Our target is a prohead protease from Eubacteriales, and here is its sequence: MDIRKLLFKTLNIKPITNLTVDNKVYYLHIPNIPKEGQYVEYEILNEYGEDYGDGREILTTYRIQVDIFSYKAGDKFFELEKEIRKAMLSNGFIKENVFDAYEKETKLYHKAMRFNITL

Our starting binder is this nanobody: QVQLQESGGGLVQPGSSLRLSCAASGFIFSKAPLHWVRQAPGKGPEWVSSIIGEISFINYATSVKGRFSISRDNPSKTLYLQMNSLRPEDSAVYYCAAWAKPDDSSDDSAPIYRGQGTQVTVSS

Predicted starting complex, target first:
């Protein structure tokens, strides 16, 4: 199962990308941090096997993080969170914790959204 | 309650086709990861195919790619497996499985559920 392809297809949709500064979502790390607007990074935090009814492992659980970085914590920041959550839930991801921070060195608001899925 | 019921198995000759169905209830069918898994006697379970999420992201095991086709009908909450060019090594009990949050659960967890299975036997 190609979890990276599933994540890209889930997140690379116009309701999400239209709210980003360059109309893209990035795996792991954006190459050049923009000077304005907001951007999205996603990553696989870990993976582990799951039992399937008889104690034999045939599925894998992936723990995912989707990060929003924004110079403003306004309406577009919260709308991007809403659109990401909607898209992830539509494709069978289960919501976990959400973590908010402000990064003084870069002056970026940061929302880390965590999900899991078993495939 | 999550319920999954497979049907459409049978005894067929090599080269034949069968279409399996899985009737589902008790969860949000269009959003759950849906799978076909098979188990031959004396062997471990083998993943066959999946259809994932509202985007219908589809994958097949290499052993069935090009011969089997997964699909679903969201209004009727039915998952399908079209099996063409059947071979003796395809003989197994076929299960549909879902990783789903039950409609009647307040818990956020989504355990895996499977049906009772349907027997497919490919023999001359």
């Amino acid at each position: 199962m190609d979890i990276r392809k599933l994540l890209f297809k889930t997140l690379n949709i116009k309701p999400i990308t239209n709210l980003t500064v360059d109309n893209k979502v990035y795996y792991l790390h954006i190459p050049n941090i923009p000077k304005e607007g907001q951007y999205v990074e996603y990553e696989i935090l870990n993976e582990y096997g799951e039992d399937y009814g008889d104690g034999r492992e045939i599925l894998t659980t992936y723990r995912i993080q989707v990060d929003i970085f924004s110079y403003k914590a306004g309406d577009k920041f919260f709308e991007l969170e809403k659109e990401i959550r909607k898209a992830m839930l539509s494709n069978g991801f289960i919501k976990e914790n959400v973590f908010d921070a402000y990064e003084k060195e870069t002056k970026l608001y940061h929302k880390a959204m965590r999900f899991n899925i078993t495939l | 309650q999550v319920q999954l019921q497979e049907s459409g198995g049978g005894l067929v000759q090599p080269g034949s086709s069968l279409r399996l169905s899985c009737a589902a209830s008790g969860f949000i069918f269009s959003k759950a990861p849906l799978h076909w898994v098979r188990q031959a006697p004396g062997k471990g379970p083998e993943w066959v195919s999946s259809i994932i999420g509202e985007i219908s992201f589809i994958n097949y095991a290499t052993s069935v790619k090009g011969r089997f086709s997964i699909s679903r009908d969201n209004p009727s909450k039915t998952l399908y497996l079209q099996m063409n060019s059947l071979r003796p090594e395809d003989s197994a009990v076929y299960y549909c499985a879902a990783w789903a949050k039950p409609d009647d659960s307040s818990d956020d967890s989504a355990p895996i559920y499977r049906g009772q299975g349907t027997q497919v036997t490919v023999s001359s």

We number sequentially along each chain, without an antibody scheme. The target site combines a helix bearing Lys5, Leu6 and Lys9, a helix end at Ser90 and Asn91, strands carrying Ile94, Lys95 and Asn116 through Leu119, and a loop from Tyr52 to Leu59. Every structure and every verdict on binding here comes from computation rather than experiment. We call the best design so far the parent, and each mutant is made from it and compared with it.

## Mutant 1: F57H

We begin in CDR2 with F57H, where Phe57 rests against the target's Met1, Lys5, Leu6 and Lys9. The replacement is predicted to be deleterious, and no reliable binding mode emerges. Histidine is smaller and more polar, so it probably covers the leucine and the lysines' hydrocarbon stems less well.

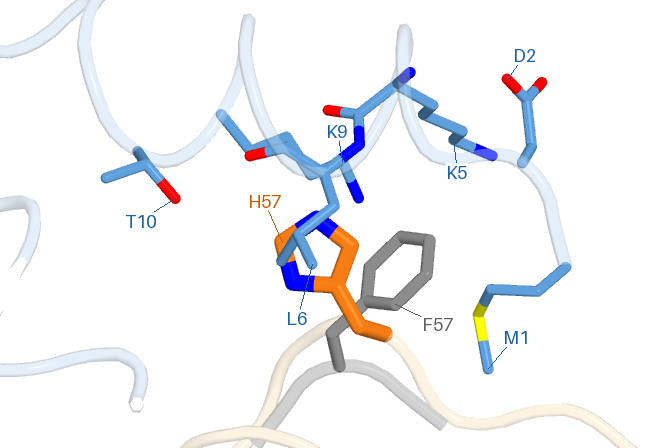
F57H is overlaid on the parent's pose near target Lys5, Leu6 and Lys9, with the old side chain gray, the new one orange and target residues blue. The close-ups each come from a single predicted structure, whose polar contacts are dashed; a bond that most other predictions lack is treated as absent in the text.

## Mutant 2: I52M

Staying in CDR2, I52M replaces an isoleucine that touches the target's Leu6 and Leu119. Predicted affinity decreases, and the binder's placement becomes uncertain. Both side chains are hydrophobic, so shape may matter: flexible methionine could fit poorly where branched isoleucine sits.

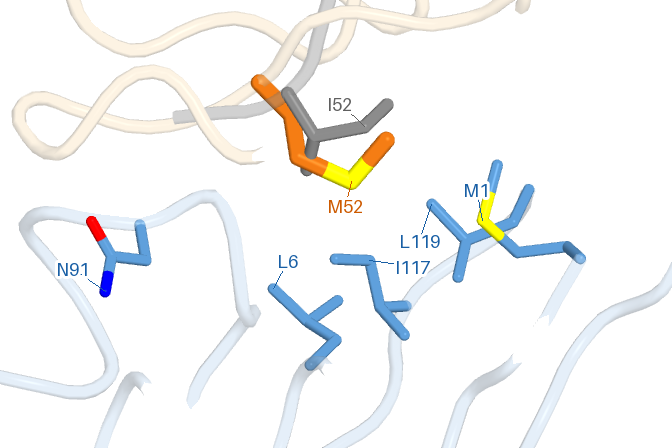
I52M is shown with target Leu6, Ile117 and Leu119.

## Mutant 3: I52L and E54Q

Now take I52L, beside those same leucines, together with E54Q. In CDR2, Glu54 leans on target Ser90 and uses its backbone to hydrogen-bond with Ser90 and Asn91. The modelled interface deteriorates, leaving no trustworthy contacts to inspect. Altered branching or the lost charge could be responsible; we cannot separate them.

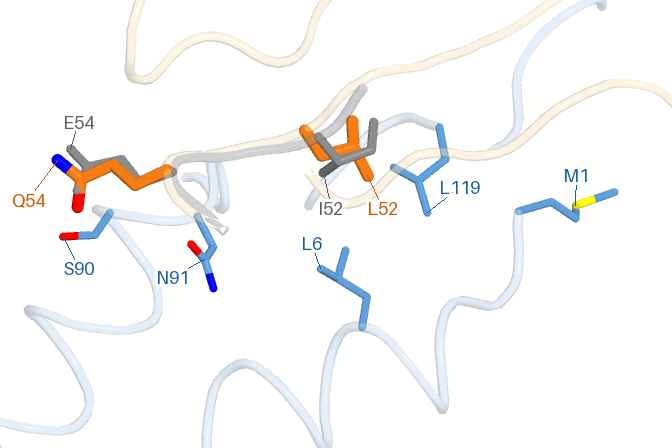
I52L and E54Q appear near target Leu6, Ser90, Asn91 and Leu119.

## Mutant 4: I55N and W99T

Here we pair I55N in CDR2 with W99T in CDR3. Ile55 touches target Asn91 and makes a backbone hydrogen bond to it, while Trp99 covers target Ile94, Asn116, Ile117 and Thr118. The pair is predicted to be neutral, so we keep the parent.

Asn55 only grazes target Asn91, while Thr99 contacts target Thr118 and hydrogen-bonds to its backbone. Elsewhere, binder His35 and Phe57 pick up target Leu59 and Asn91, respectively, but Phe57 leaves target Lys5 and Glu54 loses its bond to Asn91. Gains and losses may roughly cancel.

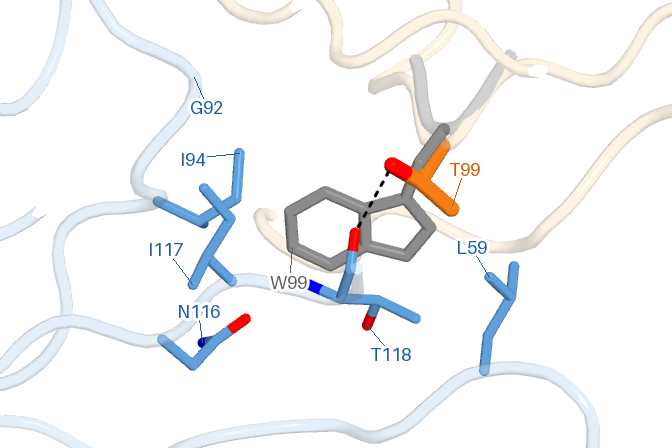
W99T is shown with target Ile94, Asn116, Ile117 and Thr118.

## Mutant 5: I55T

What about I55T alone, at that contact with target Asn91? Predicted affinity decreases, and the complex cannot be modelled with confidence. Threonine keeps the branching but offers less nonpolar surface. Polarity alone is a doubtful explanation, though, since asparagine is tolerated here alongside W99T.

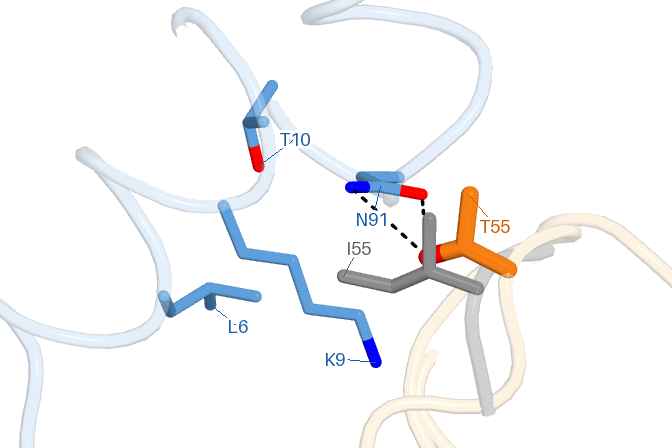
I55T appears with target Leu6, Lys9, Thr10 and Asn91.

## Mutant 6: P33A and D107G

Next come P33A in CDR1 and D107G in CDR3. Pro33 sits against target Gly92, Ile117 and Leu119, whereas Asp107 has no lasting contact. The modelled interface improves, and this mutant becomes the parent.

Ala33 just brushes target Gly92, Thr118 and Leu119. In the framework, Val37 and Arg114 lose target Tyr52, and Pro45 loses target Arg56. These contacts do not explain the gain. Either replacement might let a loop settle more comfortably, but neither is tested alone.

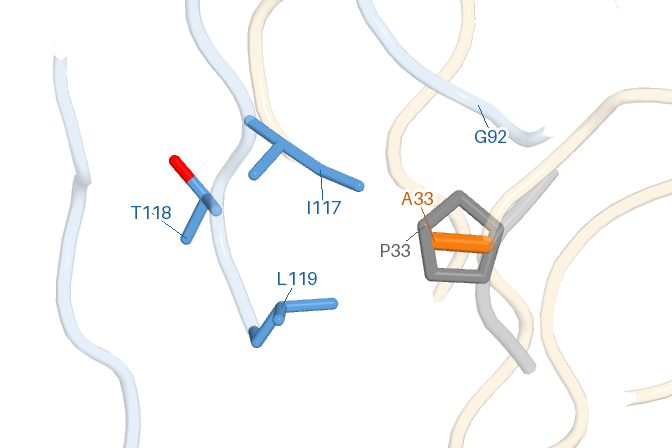
P33A is shown beside target Gly92, Ile117, Thr118 and Leu119.

## Mutant 7: I112V

I112V shortens a CDR3 isoleucine that, in this parent, touches target Leu59. Predicted affinity is essentially unchanged, and the parent stays. Valine contacts both Leu59 and Thr118 on the target, suggesting that the extra carbon is dispensable.

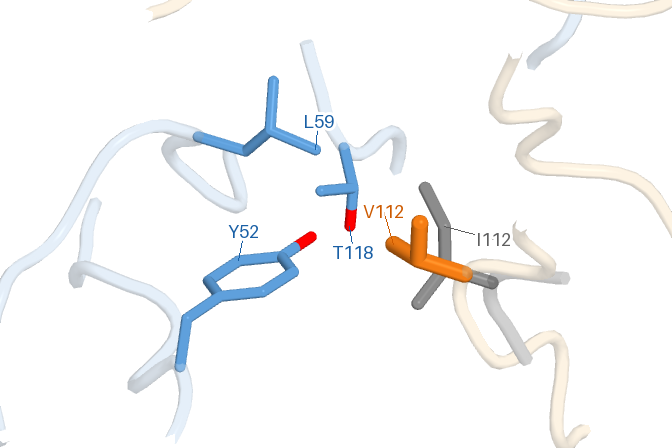
I112V appears near target Tyr52, Leu59 and Thr118.

## Mutant 8: I55T

We return to I55T on the current parent, where Ile55 still touches and hydrogen-bonds to target Asn91. It is predicted to be strongly deleterious, again without a dependable pose. The repeat suggests that threonine suits this position poorly in either background.

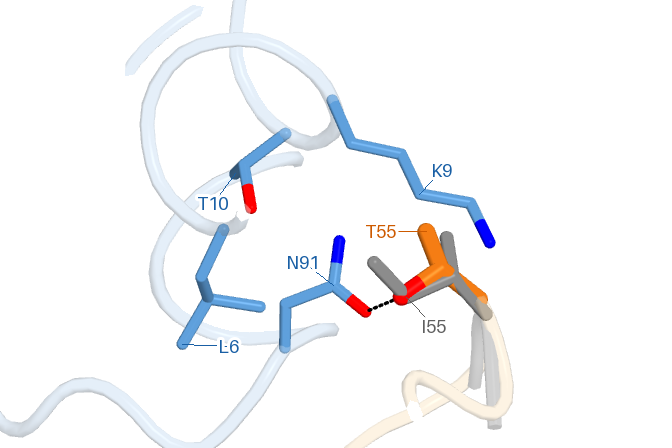
I55T is drawn with target Asn91, Leu6, Lys9 and Thr10.

## Mutant 9: A110G

In CDR3, A110G removes the methyl group of an alanine lying against target Ile94. The replacement is predicted to be neutral and is not kept. Glycine makes no persistent contact, but binder Val37, Ala97 and Arg114 now reach target Tyr52, which may compensate.

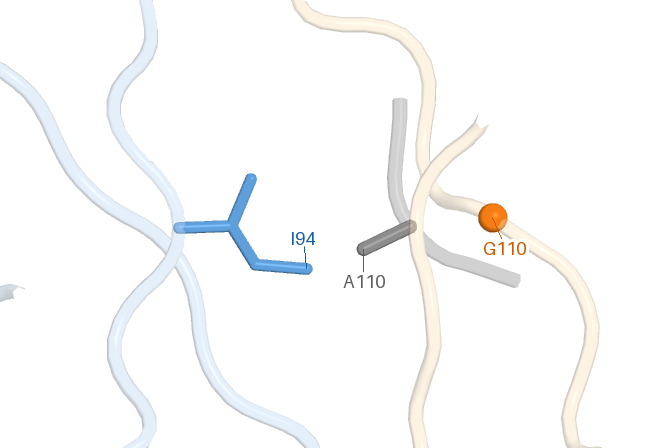
A110G is shown beside target Ile94.

## Mutant 10: G53E and E54Y

Back in CDR2, we combine G53E and E54Y. Gly53 skims target Ser90, Asn91 and Gly92, and Glu54 makes its backbone bonds to the first two. The modelled interface deteriorates sharply, with no convincing placement of the binder. Larger side chains may crowd this turn, or it may need glycine's backbone freedom, but we cannot assign the loss to either replacement.

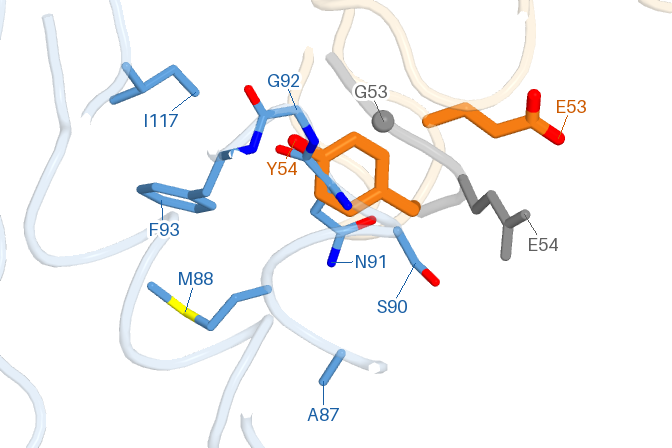
G53E and E54Y are overlaid on the parent's pose near target Ser90, Asn91 and Gly92.

## Mutant 11: W99Y

Now consider W99Y in CDR3, where tryptophan currently covers target Ile94, Ile117 and Thr118. Predicted affinity increases, and we have a new parent. Tyrosine keeps those contacts and adds a hydrogen bond to target Asn116, while binder His35 gains one to the backbone of target Thr118. A ring with a hydroxyl plausibly suits these strands because they mix nonpolar surface with polar partners.

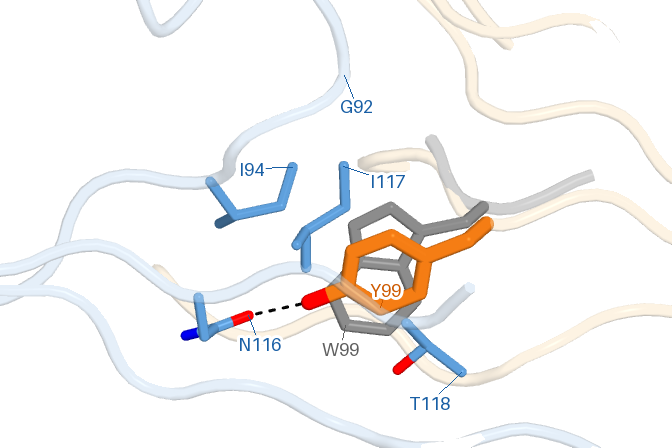
W99Y appears with target Ile94, Asn116, Ile117 and Thr118.

## Mutant 12: I112V

I112V comes up on this parent too, with Ile112 still against target Leu59. The modelled interface holds about level, so isoleucine stays. Valine touches target Tyr52, Leu59 and Thr118, and binder Asp108 gains packing against target Lys95. Notice that extra contacts need not raise predicted affinity.

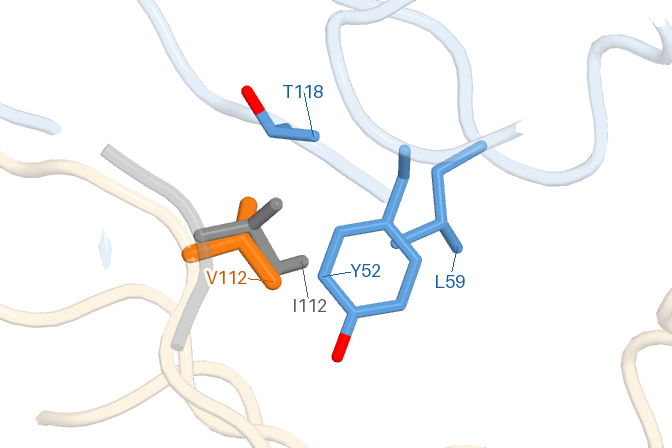
I112V is drawn among target Tyr52, Leu59 and Thr118.

## Mutant 13: K101F

K101F replaces a CDR3 lysine that only grazes target Ile94. It is predicted to be deleterious. Phenylalanine does settle onto Ile94, but the salt bridge between binder Asp108 and target Lys95 disappears. The new hydrophobic contact may be worth less than that charge pair.

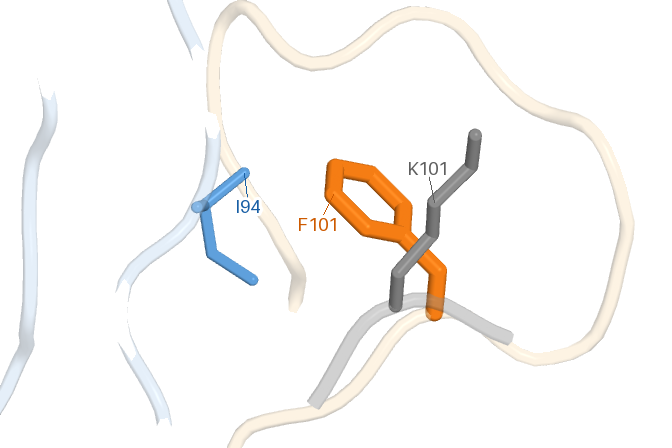
K101F is shown next to target Ile94.

## Mutant 14: F57Q and D108E

This mutant joins F57Q in CDR2 with D108E in CDR3. Phe57 lies on target Lys5, Leu6 and Lys9, and Asp108 pairs with target Lys95. Predicted affinity decreases. Gln57 retains only Leu6, and Glu108 touches target Glu96 instead of forming the salt bridge. Both losses could contribute, and we see that keeping a charge does not guarantee keeping its partner.

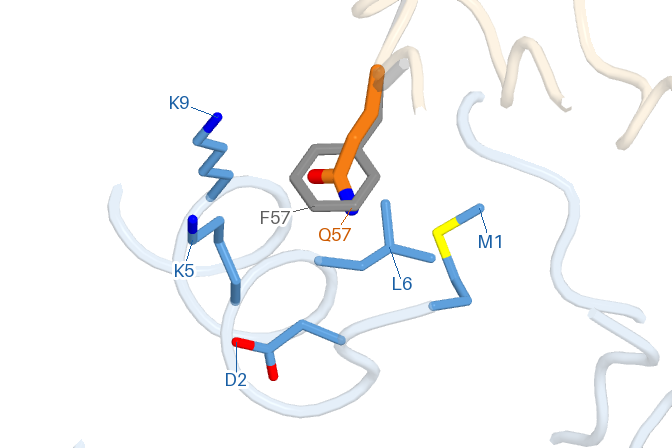
F57Q appears with target Lys5, Leu6 and Lys9.

## Mutant 15: Y99E

Y99E replaces the CDR3 tyrosine that covers target Ile94, Ile117 and Thr118 and bonds to Asn116. Predicted affinity decreases steeply, and the binder shifts. Glutamate touches target Thr118 and hydrogen-bonds to its side chain and backbone. However, binder His35 loses its bond to Thr118, binder Asn59 leaves target Met1, and the Asp108 salt bridge breaks. Since small, uncharged threonine is tolerated here alongside I55N, the cost of burying a charge may matter beyond losing the ring.

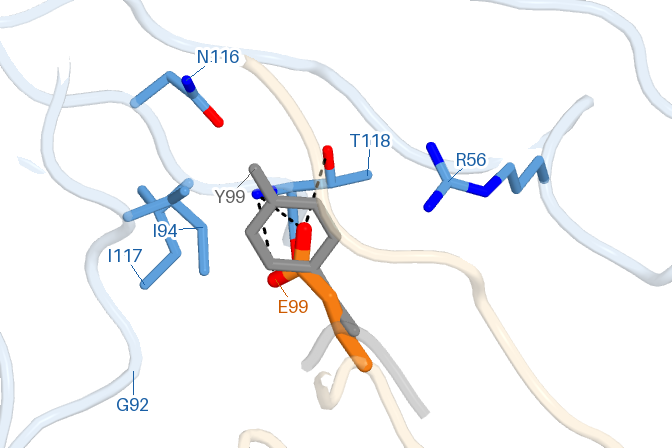
Y99E is shown with target Ile94, Asn116, Ile117 and Thr118.

## Mutant 16: P111S

P111S changes a CDR3 proline that has no stable contact with the target. The replacement is predicted to be beneficial, and we carry it forward. Serine makes no stable contact either, so the contacts offer no explanation. Perhaps releasing proline's backbone constraint helps the loop position its other residues.

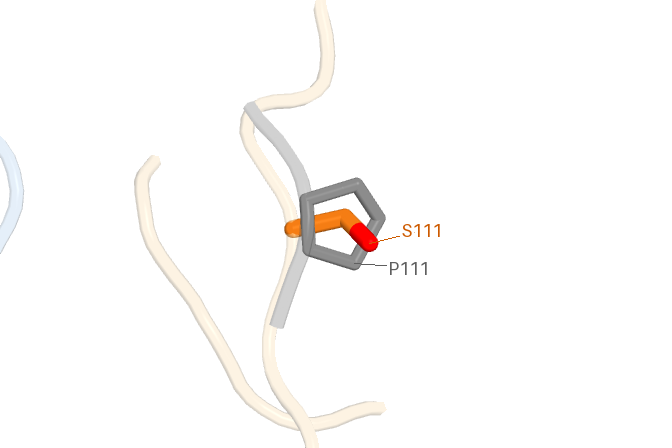
P111S is shown with no target residue close enough to draw.

## Mutant 17: G53E and I55T

Here G53E accompanies I55T in CDR2. Gly53 lightly touches target Ser90, Asn91 and Gly92, and Ile55 holds target Asn91. The pair is predicted to be strongly deleterious, and no credible pose remains. I55T alone is unfavorable in earlier parents, so we cannot tell what the glutamate adds.

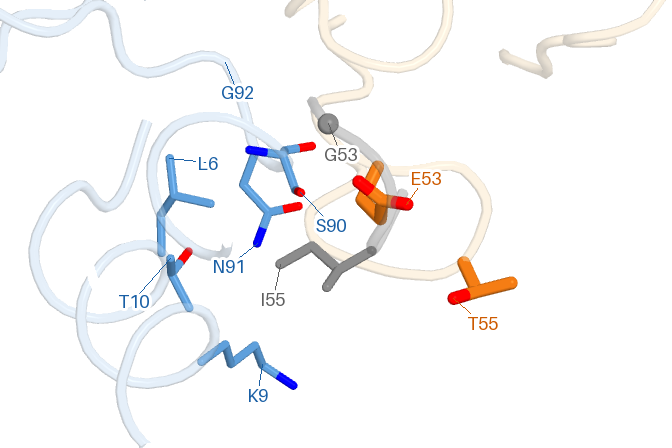
G53E and I55T are overlaid on the parent's pose near target Lys9, Ser90, Asn91 and Gly92.

## What this target wants

Our best design is mutant 16, carrying P33A, W99Y, D107G and P111S. Its modelled interface is confident and greatly improved over the start. Here is its sequence: QVQLQESGGGLVQPGSSLRLSCAASGFIFSKAALHWVRQAPGKGPEWVSSIIGEISFINYATSVKGRFSISRDNPSKTLYLQMNSLRPEDSAVYYCAAYAKPDDSSGDSASIYRGQGTQVTVSS

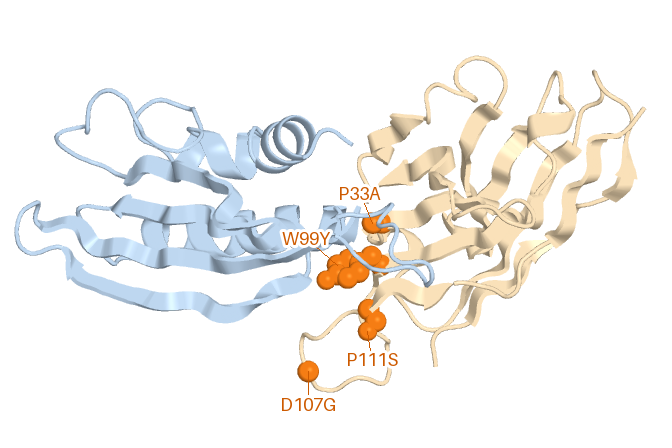
The whole final complex shows the target in pale blue and the binder in pale orange, with side chains that differ from the start as orange spheres.

So what do the predictions favor? In CDR2, they favor Ile52 against target Leu6 and Leu119, and the nonpolar ring of Phe57 on the target's Lys5, Leu6 and Lys9. They also favor keeping binder Gly53, Glu54 and Ile55, a turn whose backbone bonds to target Ser90 and Asn91. Nearby, binder Lys31 makes a backbone bond with target Gly92.

Against the strands, they favor tyrosine at binder position 99, supplying both packing and a hydrogen bond to target Asn116. Binder His35 bonds to target Thr118, and the short acidic Asp108 pairs with target Lys95. Binder position 110 tolerates glycine and 112 tolerates valine. Serine at 111 and the Ala33 and Gly107 pair are favored despite little direct contact.

The predictions argue against methionine at binder position 52, threonine at 55, polar substitutes at 57, glutamate at 99 and phenylalanine at 101, as well as the tested pairs that alter 53 or 54. Above all, they favor adding a contact while the existing hydrogen bonds and salt bridge stay intact.